User: The target is a bacterial DUF1330 domain-containing protein: MTARGYVIAHLRNVKFGPDVQRYMEQIEATFELFGGTWLIHGAASEIVEGDWPGDIVIIEFPTLSAARDWYSSPAYQAILSLRTGHMDSRVALVPGVPAGYRSAHTIAKLLAT

The starting binder is a nanobody: QVQLQESGGGLVQPGGSLRLSCIASGRTSSLSAVGWFRQVPGKERTFVSGISLDSGSTYYVNSVKGRFTISRDRAKNTVYLQMNSLKPEDTAVYYCAAQDADYASDYWGQGTQVTVSS

This is the structural model for those sequences.
Amino acid sequence: MTARGYVIAHLRNVKFGPDVQRYMEQIEATFELFGGTWLIHGAASEIVEGDWPGDIVIIEFPTLSAARDWYSSPAYQAILSLRTGHMDSRVALVPGVPAGYRSAHTIAKLLAT
Amino acid sequence: QVQLQESGGGLVQPGGSLRLSCIASGRTSSLSAVGWFRQVPGKERTFVSGISLDSGSTYYVNSVKGRFTISRDRAKNTVYLQMNSLKPEDTAVYYCAAQDADYASDYWGQGTQVTVSS
């Protein structure tokens, strides 16, 4: 099975207003046809180590390429500034692990370098 | 305004095949993606497959990967879902949806029933 793709966002200094509200109302329609679903949507974090100001958002996609195609899609790009104009945000696209993944796979790779 | 019309559903035995069609009409030049969703009574619609009209990339939920193939015929404004090796858990109403590039919203068809039963 193909590994999933994740869009991970860290949002700080959110200035909620009409633009951010419209972004929140419209974003689901932009990722649905790419198979996106909410995994984490800004729930309050329990900080156990370090300093983590801001909110975490994670959208799960069937593949990394689906996440990439969504982010670059005209529909999403049309609402992007409704978010970026009103907060400090960092967004990354991250591949998940394949089925059957164990940490031994990564340990072996690291030891071989 | 875009209208989507699904066809090709029906009753089929496990292991059988169906091909769903989604014909788009109206102002279709602004569409950027088309996809298939399915819904079992009492549950939310879930993603099955999608195709980007810009890149041609295709996407599948893991449960159908290798069994279902999405494709398009640009000349006919039609998107197909070829469904092979059908299983009882594929039984659902299948909806076509299309994303408008100029407006962050989706268009939906009325659905076509697929029933996989021995």
């Amino acid at each position: 099975m193909t590994a999933r793709g994740y869009v991970i966002a860290h949002l700080r200094n959110v200035k909620f207003g009409p633009d951010v509200q419209r972004y929140m109302e419209q974003i689901e329609a932009t990722f649905e046809l790419f198979g996106g679903t909410w995994l984490i949507h800004g729930a309050a974090s329990e900080i156990v180590e370090g300093d983590w100001p801001g909110d975490i958002v994670i959208i799960e996609f069937p593949t990394l390429s689906a996440a990439r195609d969504w982010y670059s899609s005209p529909a999403y790009q049309a609402i992007l500034s409704l978010r970026t104009g009103h907060m400090d945000s960092r967004v990354a696209l991250v591949p998940g692990v394949p089925a059957g993944y164990r940490s031994a796979h990564t340990i072996a790779k690291l030891l071989a370098t | 305004q875009v209208q989507l019309q699904e066809s090709g559903g029906g009753l089929v035995q496990p292991g059988g095949s169906l091909r769903l069609s989604c014909i788009a009409s109206g102002r279709t030049s602004s569409l950027s993606a088309v996809g298939w969703f399915r819904q079992v009574p009492g549950k939310e619609r879930t993603f099955v497959s999608g195709i980007s009209l810009d890149s041609g990339s295709t996407y599948y939920v893991n449960s159908v990967k290798g069994r279902f193939t999405i494709s398009r015929d640009r000349a006919k404004n039609t998107v197909y879902l070829q469904m092979n090796s059908l299983k009882p858990e594929d039984t659902a109403v299948y909806y076509c949806a299309a994303q408008d590039a100029d407006y962050a919203s989706d268009y939906w068809g009325q659905g076509t029933q697929v029933t996989v039963s021995s």

Where do they meet?

Reply: The structures and changes in binding described here are predictions, not measurements. Numbering runs sequentially along each chain, without an antibody scheme.

The site is mostly helical and centres on the target's hydrophobic Leu33 and Phe34. The binder's Ala33 in CDR1 and its framework residues Phe37 and Phe47 gather around Leu33. On one flank, Ser57 and Tyr59 of CDR2 hydrogen-bond to the target's Asp69. On the other, CDR3 meets the target's Gln26, Ala29, Thr30 and Ala75.

User: The binder's Tyr59 rests against target Phe34, Ala66 and Asp69, hydrogen-bonding to the last. Is the Y59F candidate likely to gain or lose affinity?

Reply: Likely to lose a great deal. No reliable bound arrangement emerges. Phenylalanine keeps the ring and lacks only the hydroxyl, which suggests that the bond to Asp69 is an important anchor.

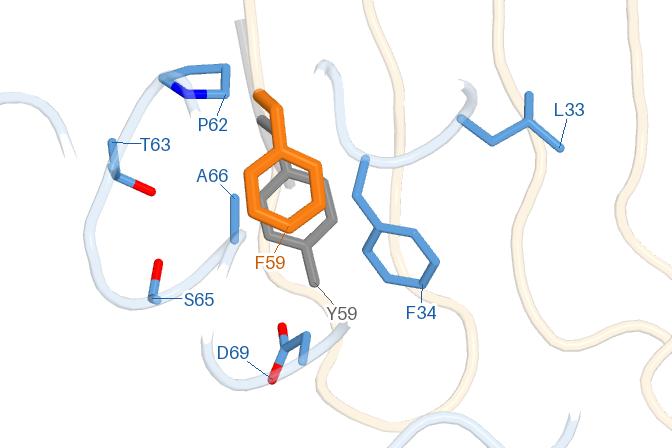
Y59F is shown with the old side chain gray, the new one orange and target residues, including Phe34, Ala66 and Asp69, blue. Each close-up shows one of several predicted models, with close polar atoms joined by dashes; the text follows the consensus of the predictions, so the two can differ.

User: Predict the consequence for target engagement of Y59R, which replaces that same ring and hydroxyl.

Reply: Probably much weaker engagement, with the binder's placement left uncertain. Arginine could in principle pair with the target's Asp69, but a flexible charged chain seems a poor substitute for a ring that packs while holding its donor in place.

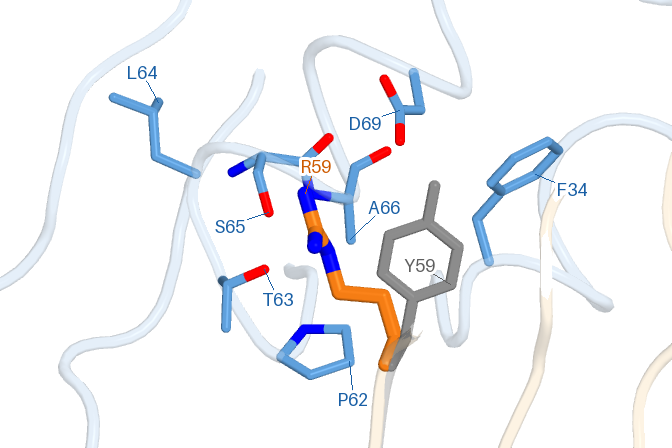
Y59R is overlaid on the baseline pose, near target Phe34, Ala66 and Asp69.

User: Gln99 in CDR3 hydrogen-bonds to the backbone of target Ala29 and Thr30 and leans on Ala75. Would the nanobody bind better or worse after Q99F?

Reply: Far worse, according to the prediction, which gives no dependable complex. Phenylalanine cannot make the amide's hydrogen bonds, and its ring may crowd the target helix.

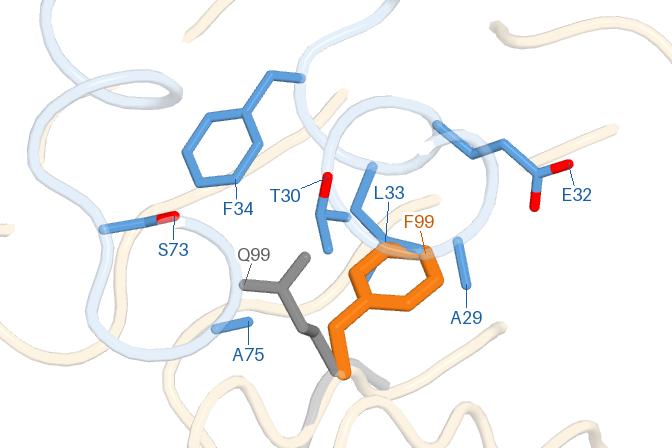
Q99F is overlaid on the baseline pose, near target Ala29, Thr30 and Ala75.

User: Should Q99W, at that same backbone-binding glutamine, be considered a downgrade from the baseline?

Reply: Yes, a large predicted downgrade, with no trustworthy contacts to inspect. Tryptophan does have a hydrogen-bond donor, but its bulky ring probably cannot present it where glutamine does.

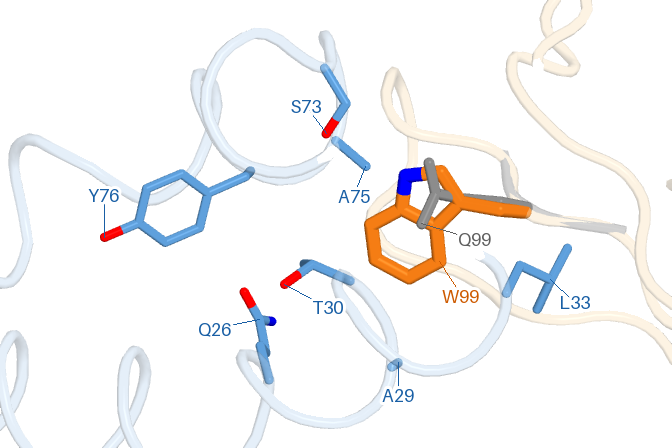
Q99W is overlaid on the baseline pose, near target Ala29, Thr30, Ala75 and Tyr76.

User: Gly50 in CDR2 only grazes the target's Leu33. Does G50A help or hurt?

Reply: It is predicted to hurt badly, and the binding mode becomes unclear. Only a methyl group is added, so either space is very tight or the binder's backbone depends on glycine's conformational freedom.

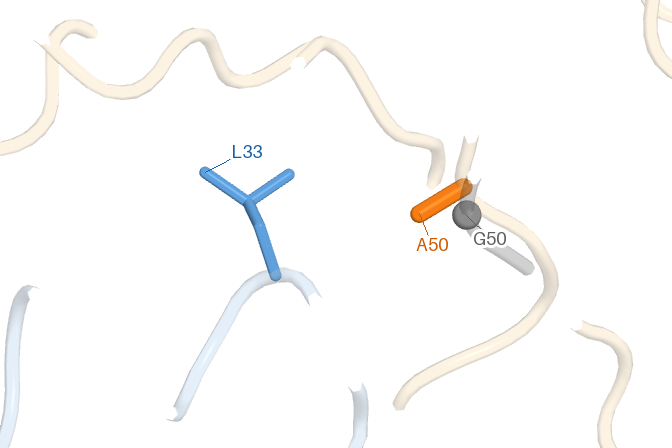
G50A is shown beside target Leu33.

User: Is binding preserved with Q99I, which replaces the amide that reaches target Ala29 and Thr30?

Reply: No, predicted binding is sharply reduced, and no convincing complex forms. Isoleucine is smaller than either aromatic replacement, so bulk alone is an unlikely explanation. The loss of the amide is what all three share.

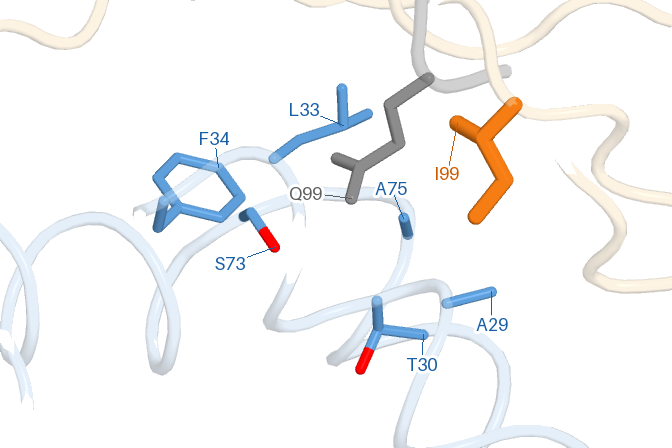
Q99I is shown with target Ala29, Thr30 and Ala75.

User: Ser32 in CDR1 has no lasting target contact, while Ser57 in CDR2 hydrogen-bonds to target Asp69. Assess whether S32V with S57P is likely to gain or lose affinity.

Reply: Likely to lose heavily, with no well-defined docking. Proline removes the hydroxyl and restricts the backbone, which could disturb CDR2, but the valine may also contribute. The starting design remains the baseline.

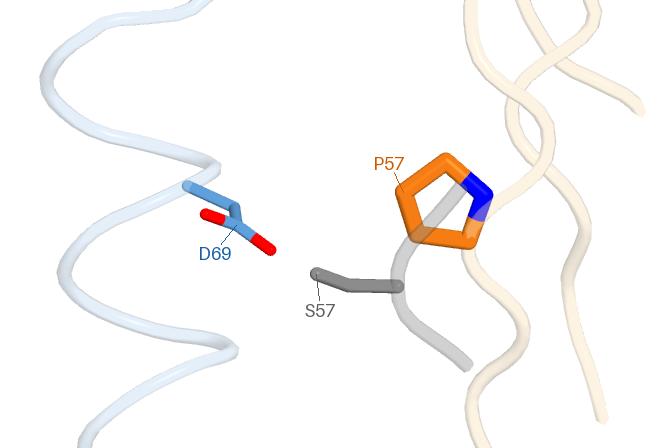
S57P is shown beside target Asp69.

User: Predict the consequence of S32D with V34T. Both lie in CDR1, where Ser32 has no regular partner and Val34 just brushes target Leu33.

Reply: Probably stronger engagement, and this candidate becomes the baseline. The binder's Asp32 lies against target Pro74 and hydrogen-bonds to the backbone of Ala75, while Thr34 still only brushes Leu33. Binder Gln99 gains packing on target Thr30 but loses its bond to Ala29. The new foothold for CDR1 is a plausible reason, though neither change is tested alone.

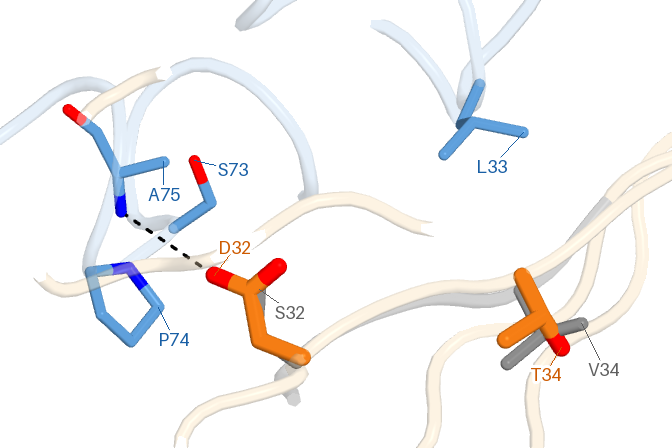
S32D and V34T are shown with target Leu33, Ser73, Pro74 and Ala75.

User: Asp106 in CDR3 touches target Ala29 and sits close to target Glu32. Would binding be better or worse after D106N?

Reply: Better, as modelled, so the change is carried forward. Asn106 keeps the packing and adds a hydrogen bond to the backbone of Ala29, and binder Ala97 now meets target Leu33. The amide probably does two jobs with almost the same shape: it removes repulsion between two carboxylates and supplies a donor that aspartate lacks.

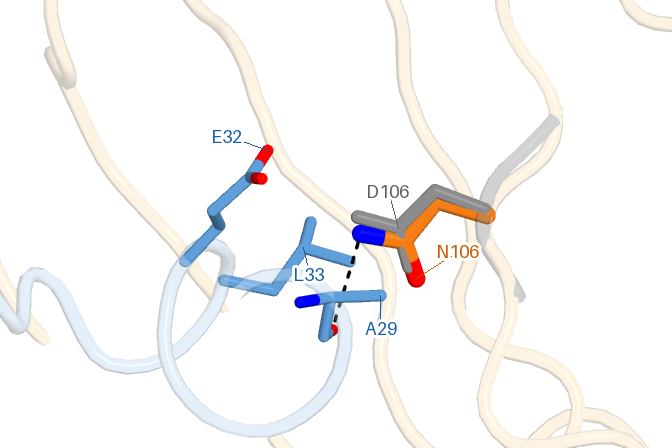
D106N is shown with target Ala29, Glu32 and Leu33.

User: The binder's Gly35, in CDR1, makes only marginal contact with target Leu33. Should G35R count as a downgrade?

Reply: Yes, a severe one in the prediction, which cannot place the binder with confidence. There is probably no room for a long, charged side chain so close to the hydrophobic centre of the site.

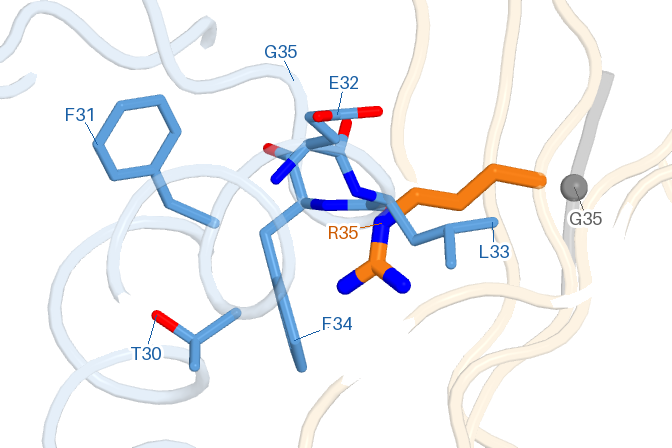
G35R is overlaid on the baseline pose, near target Glu32, Leu33 and Phe34.

User: Ala97 in CDR3 now sits against target Leu33. Does A97Y help or hurt?

Reply: It is expected to hurt greatly, and no clear complex results. Alanine's methyl already reaches the leucine, so a tyrosine ring may take up the space that the target needs.

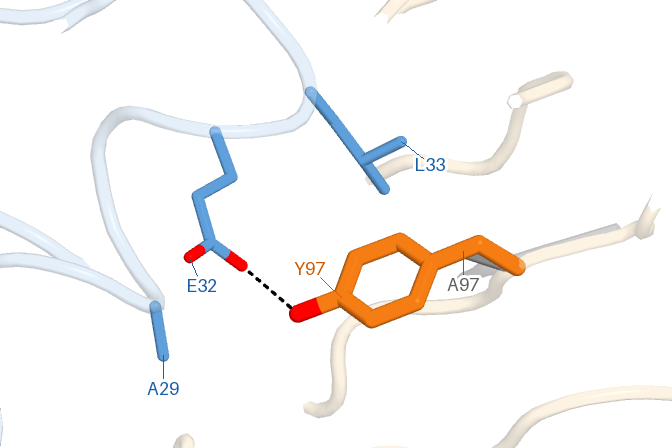
A97Y is shown with target Ala29, Glu32 and Leu33.

User: In CDR2, Gly50 skims target Leu33, and Tyr59 contacts target Phe34, Ala66 and Asp69. Is binding preserved with G50R and Y59D together?

Reply: No, computed binding is greatly reduced, although the contacts look attractive. Arg50 lies on Phe34 and forms a salt bridge with Asp69, while Asp59 hydrogen-bonds to target Thr63 and touches Ala66. Binder Ser57 and Asn62 also gain hydrogen bonds, but in CDR3, Gln99 and Asn106 lose packing on target Thr30 and Ala29. The new polar contacts apparently do not make up for what glycine and tyrosine provide.

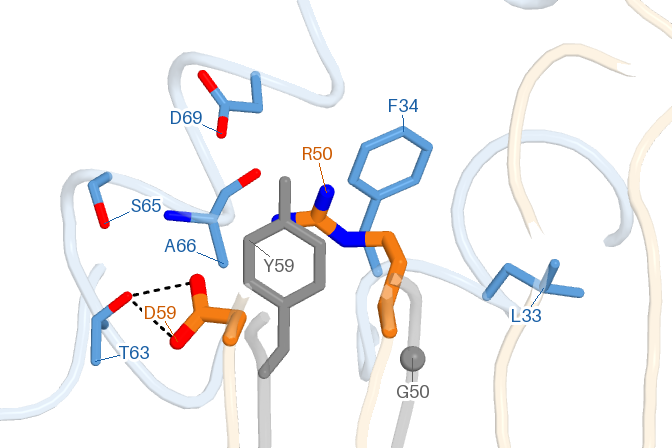
G50R and Y59D are shown with target Phe34, Thr63, Ala66 and Asp69.

User: In the current baseline, Ala33 of CDR1 rests on target Phe34. What does A33V do to engagement?

Reply: It probably strengthens it, and this candidate is the new baseline. Val33 contacts both Leu33 and Phe34 of the target, although binder Gln99 loses its packing on Thr30. Two extra methyl groups seem to fill space against the hydrophobic pair without overcrowding it.

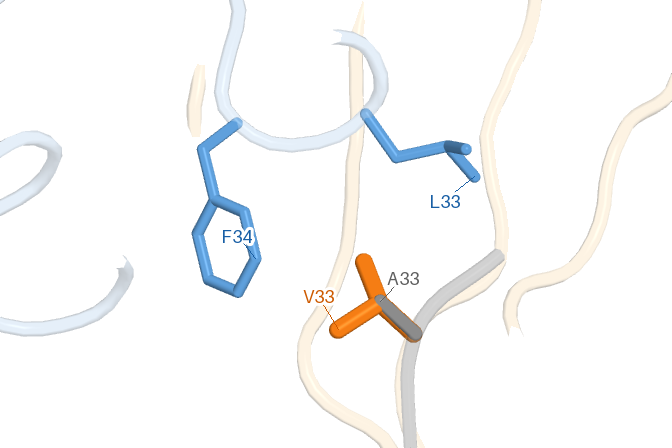
A33V is shown with target Leu33 and Phe34.

User: Would the nanobody bind better or worse after Y59D alone? Its Tyr59 still touches target Phe34 and Ala66 and hydrogen-bonds to Asp69.

Reply: Much worse, by prediction, with no settled position on the target. Aspartate gives up the ring and hydroxyl and puts a negative charge near Asp69. Taken with the other replacements, this suggests that the position needs the whole tyrosine.

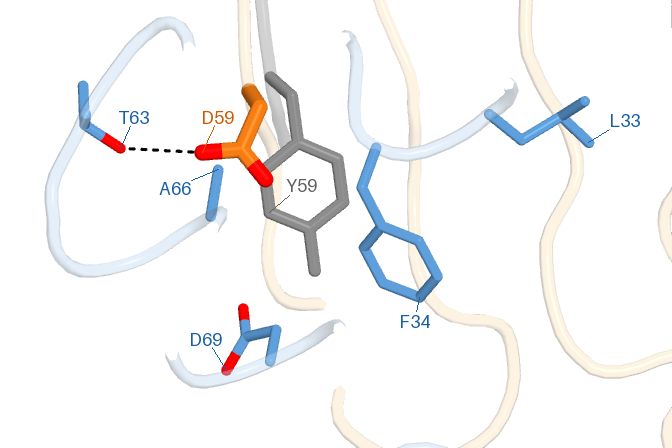
Y59D is shown with target Phe34, Ala66 and Asp69.

User: In CDR3, Tyr103 lightly touches target Ala75, as Ser105 does target Ala29. Is Y103T with S105T a downgrade?

Reply: No, it is predicted to be essentially a lateral move, and the baseline stays. Neither threonine holds a steady contact, and binder Ala104 shifts from target Gln26 to Ala75. These peripheral side chains seem to contribute little.

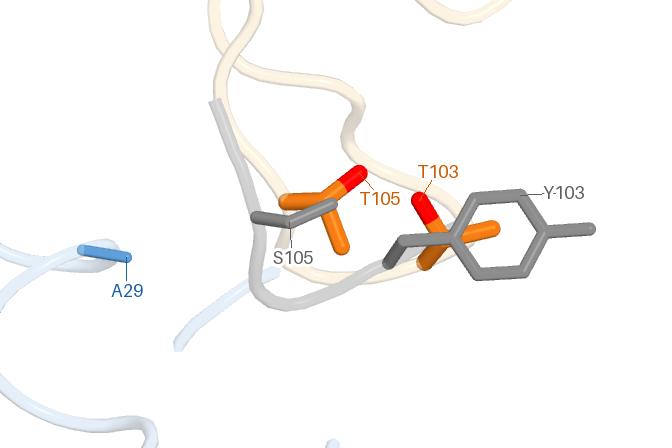
Y103T and S105T are shown with target Ala29.

User: Does G50N, at the CDR2 glycine that grazes target Leu33, help or hurt?

Reply: It hurts considerably in the prediction. Asn50 hydrogen-bonds to the backbone of Leu33, but binder Tyr59 leaves target Phe34 and picks up contacts with Ser65. Every candidate with a side chain at position 50 fares poorly, which suggests that added bulk here disturbs the surrounding fit.

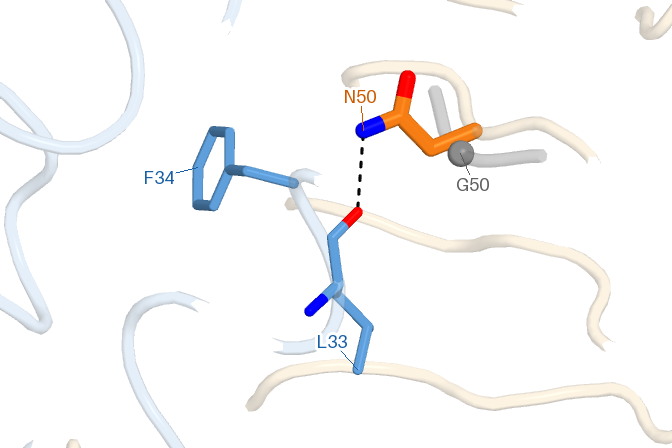
G50N is shown with target Leu33 and Phe34.

User: Binder Val33 lies against target Leu33 and Phe34, and Ala104 in CDR3 against target Gln26. Is binding preserved with V33E and A104V?

Reply: No, it is expected to fall steeply, and the complex is too uncertain to describe. Burying a carboxylate against two hydrophobic residues is the likeliest cost, though the effect of A104V cannot be separated out.

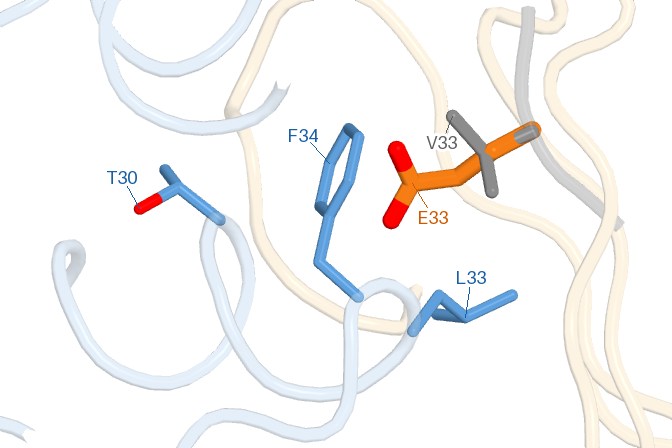
V33E is overlaid on the baseline pose, near target Thr30, Leu33 and Phe34.

User: Is Y103T alone likely to gain or lose affinity? That CDR3 tyrosine has only a glancing contact with target Ala75.

Reply: Likely neither; predicted affinity holds and the baseline stays. Thr103 keeps the faint contact, while binder Asn106 loses its packing on target Leu33. Unlike Tyr59, this tyrosine appears dispensable for binding.

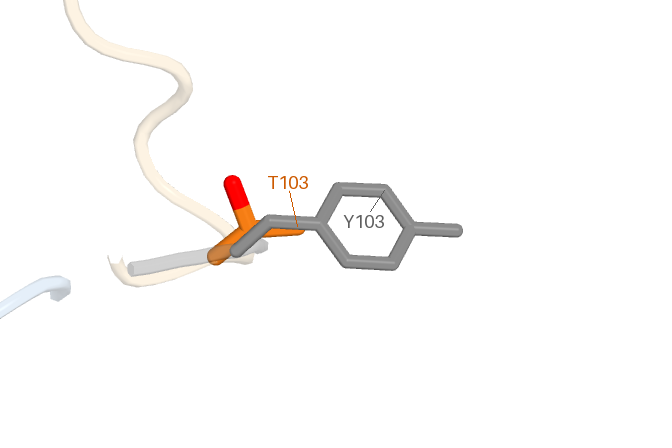
Y103T is shown with no target residue close enough to be drawn.

User: Which design is best overall?

Reply: The one carrying S32D, A33V, V34T and D106N, which has a confidently modelled interface and is predicted to bind far better than the start: QVQLQESGGGLVQPGGSLRLSCIASGRTSSLDVTGWFRQVPGKERTFVSGISLDSGSTYYVNSVKGRFTISRDRAKNTVYLQMNSLKPEDTAVYYCAAQDADYASNYWGQGTQVTVSS

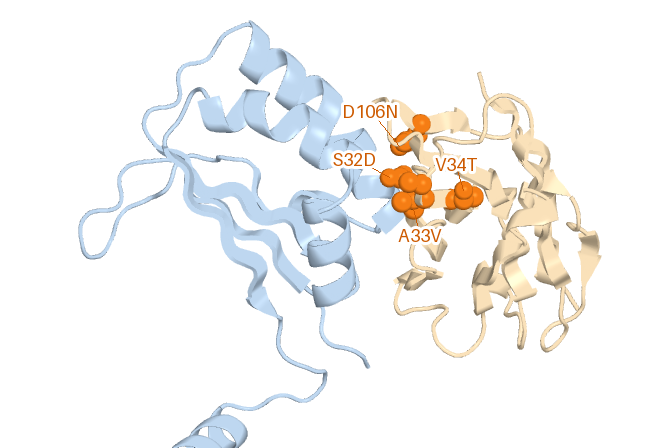
The whole final complex is shown with the target pale blue, the binder pale orange and the side chains that differ from the start as orange spheres.

User: What does this target want from a binder?

Reply: The predictions favor a snug hydrophobic cradle for the target's Leu33 and Phe34, made from binder Val33, Phe37, Phe47 and Ala97. Size matters here: position 33 benefits from valine, while Gly35, Gly50 and Ala97 appear best left small.

Around that core, they favor specific polar groups. Binder Tyr59 offers a ring to target Phe34 and a hydroxyl to Asp69. Binder Gln99 and Asn106 offer neutral amides to the target backbone at Ala29 and Thr30, and in the final complex Asn106 also hydrogen-bonds to target Glu32. The binder's Asp32 and Thr34 are favored as a pair, although neither is among the main final contacts, and positions 103 and 105 tolerate threonine.

They argue against replacing Tyr59, making position 99 hydrophobic, forcing charge or large side chains into the core, and placing acidic residues beside the target's Glu32 or Asp69. A new hydrogen bond or salt bridge is unlikely to pay off if it disturbs the packing around it.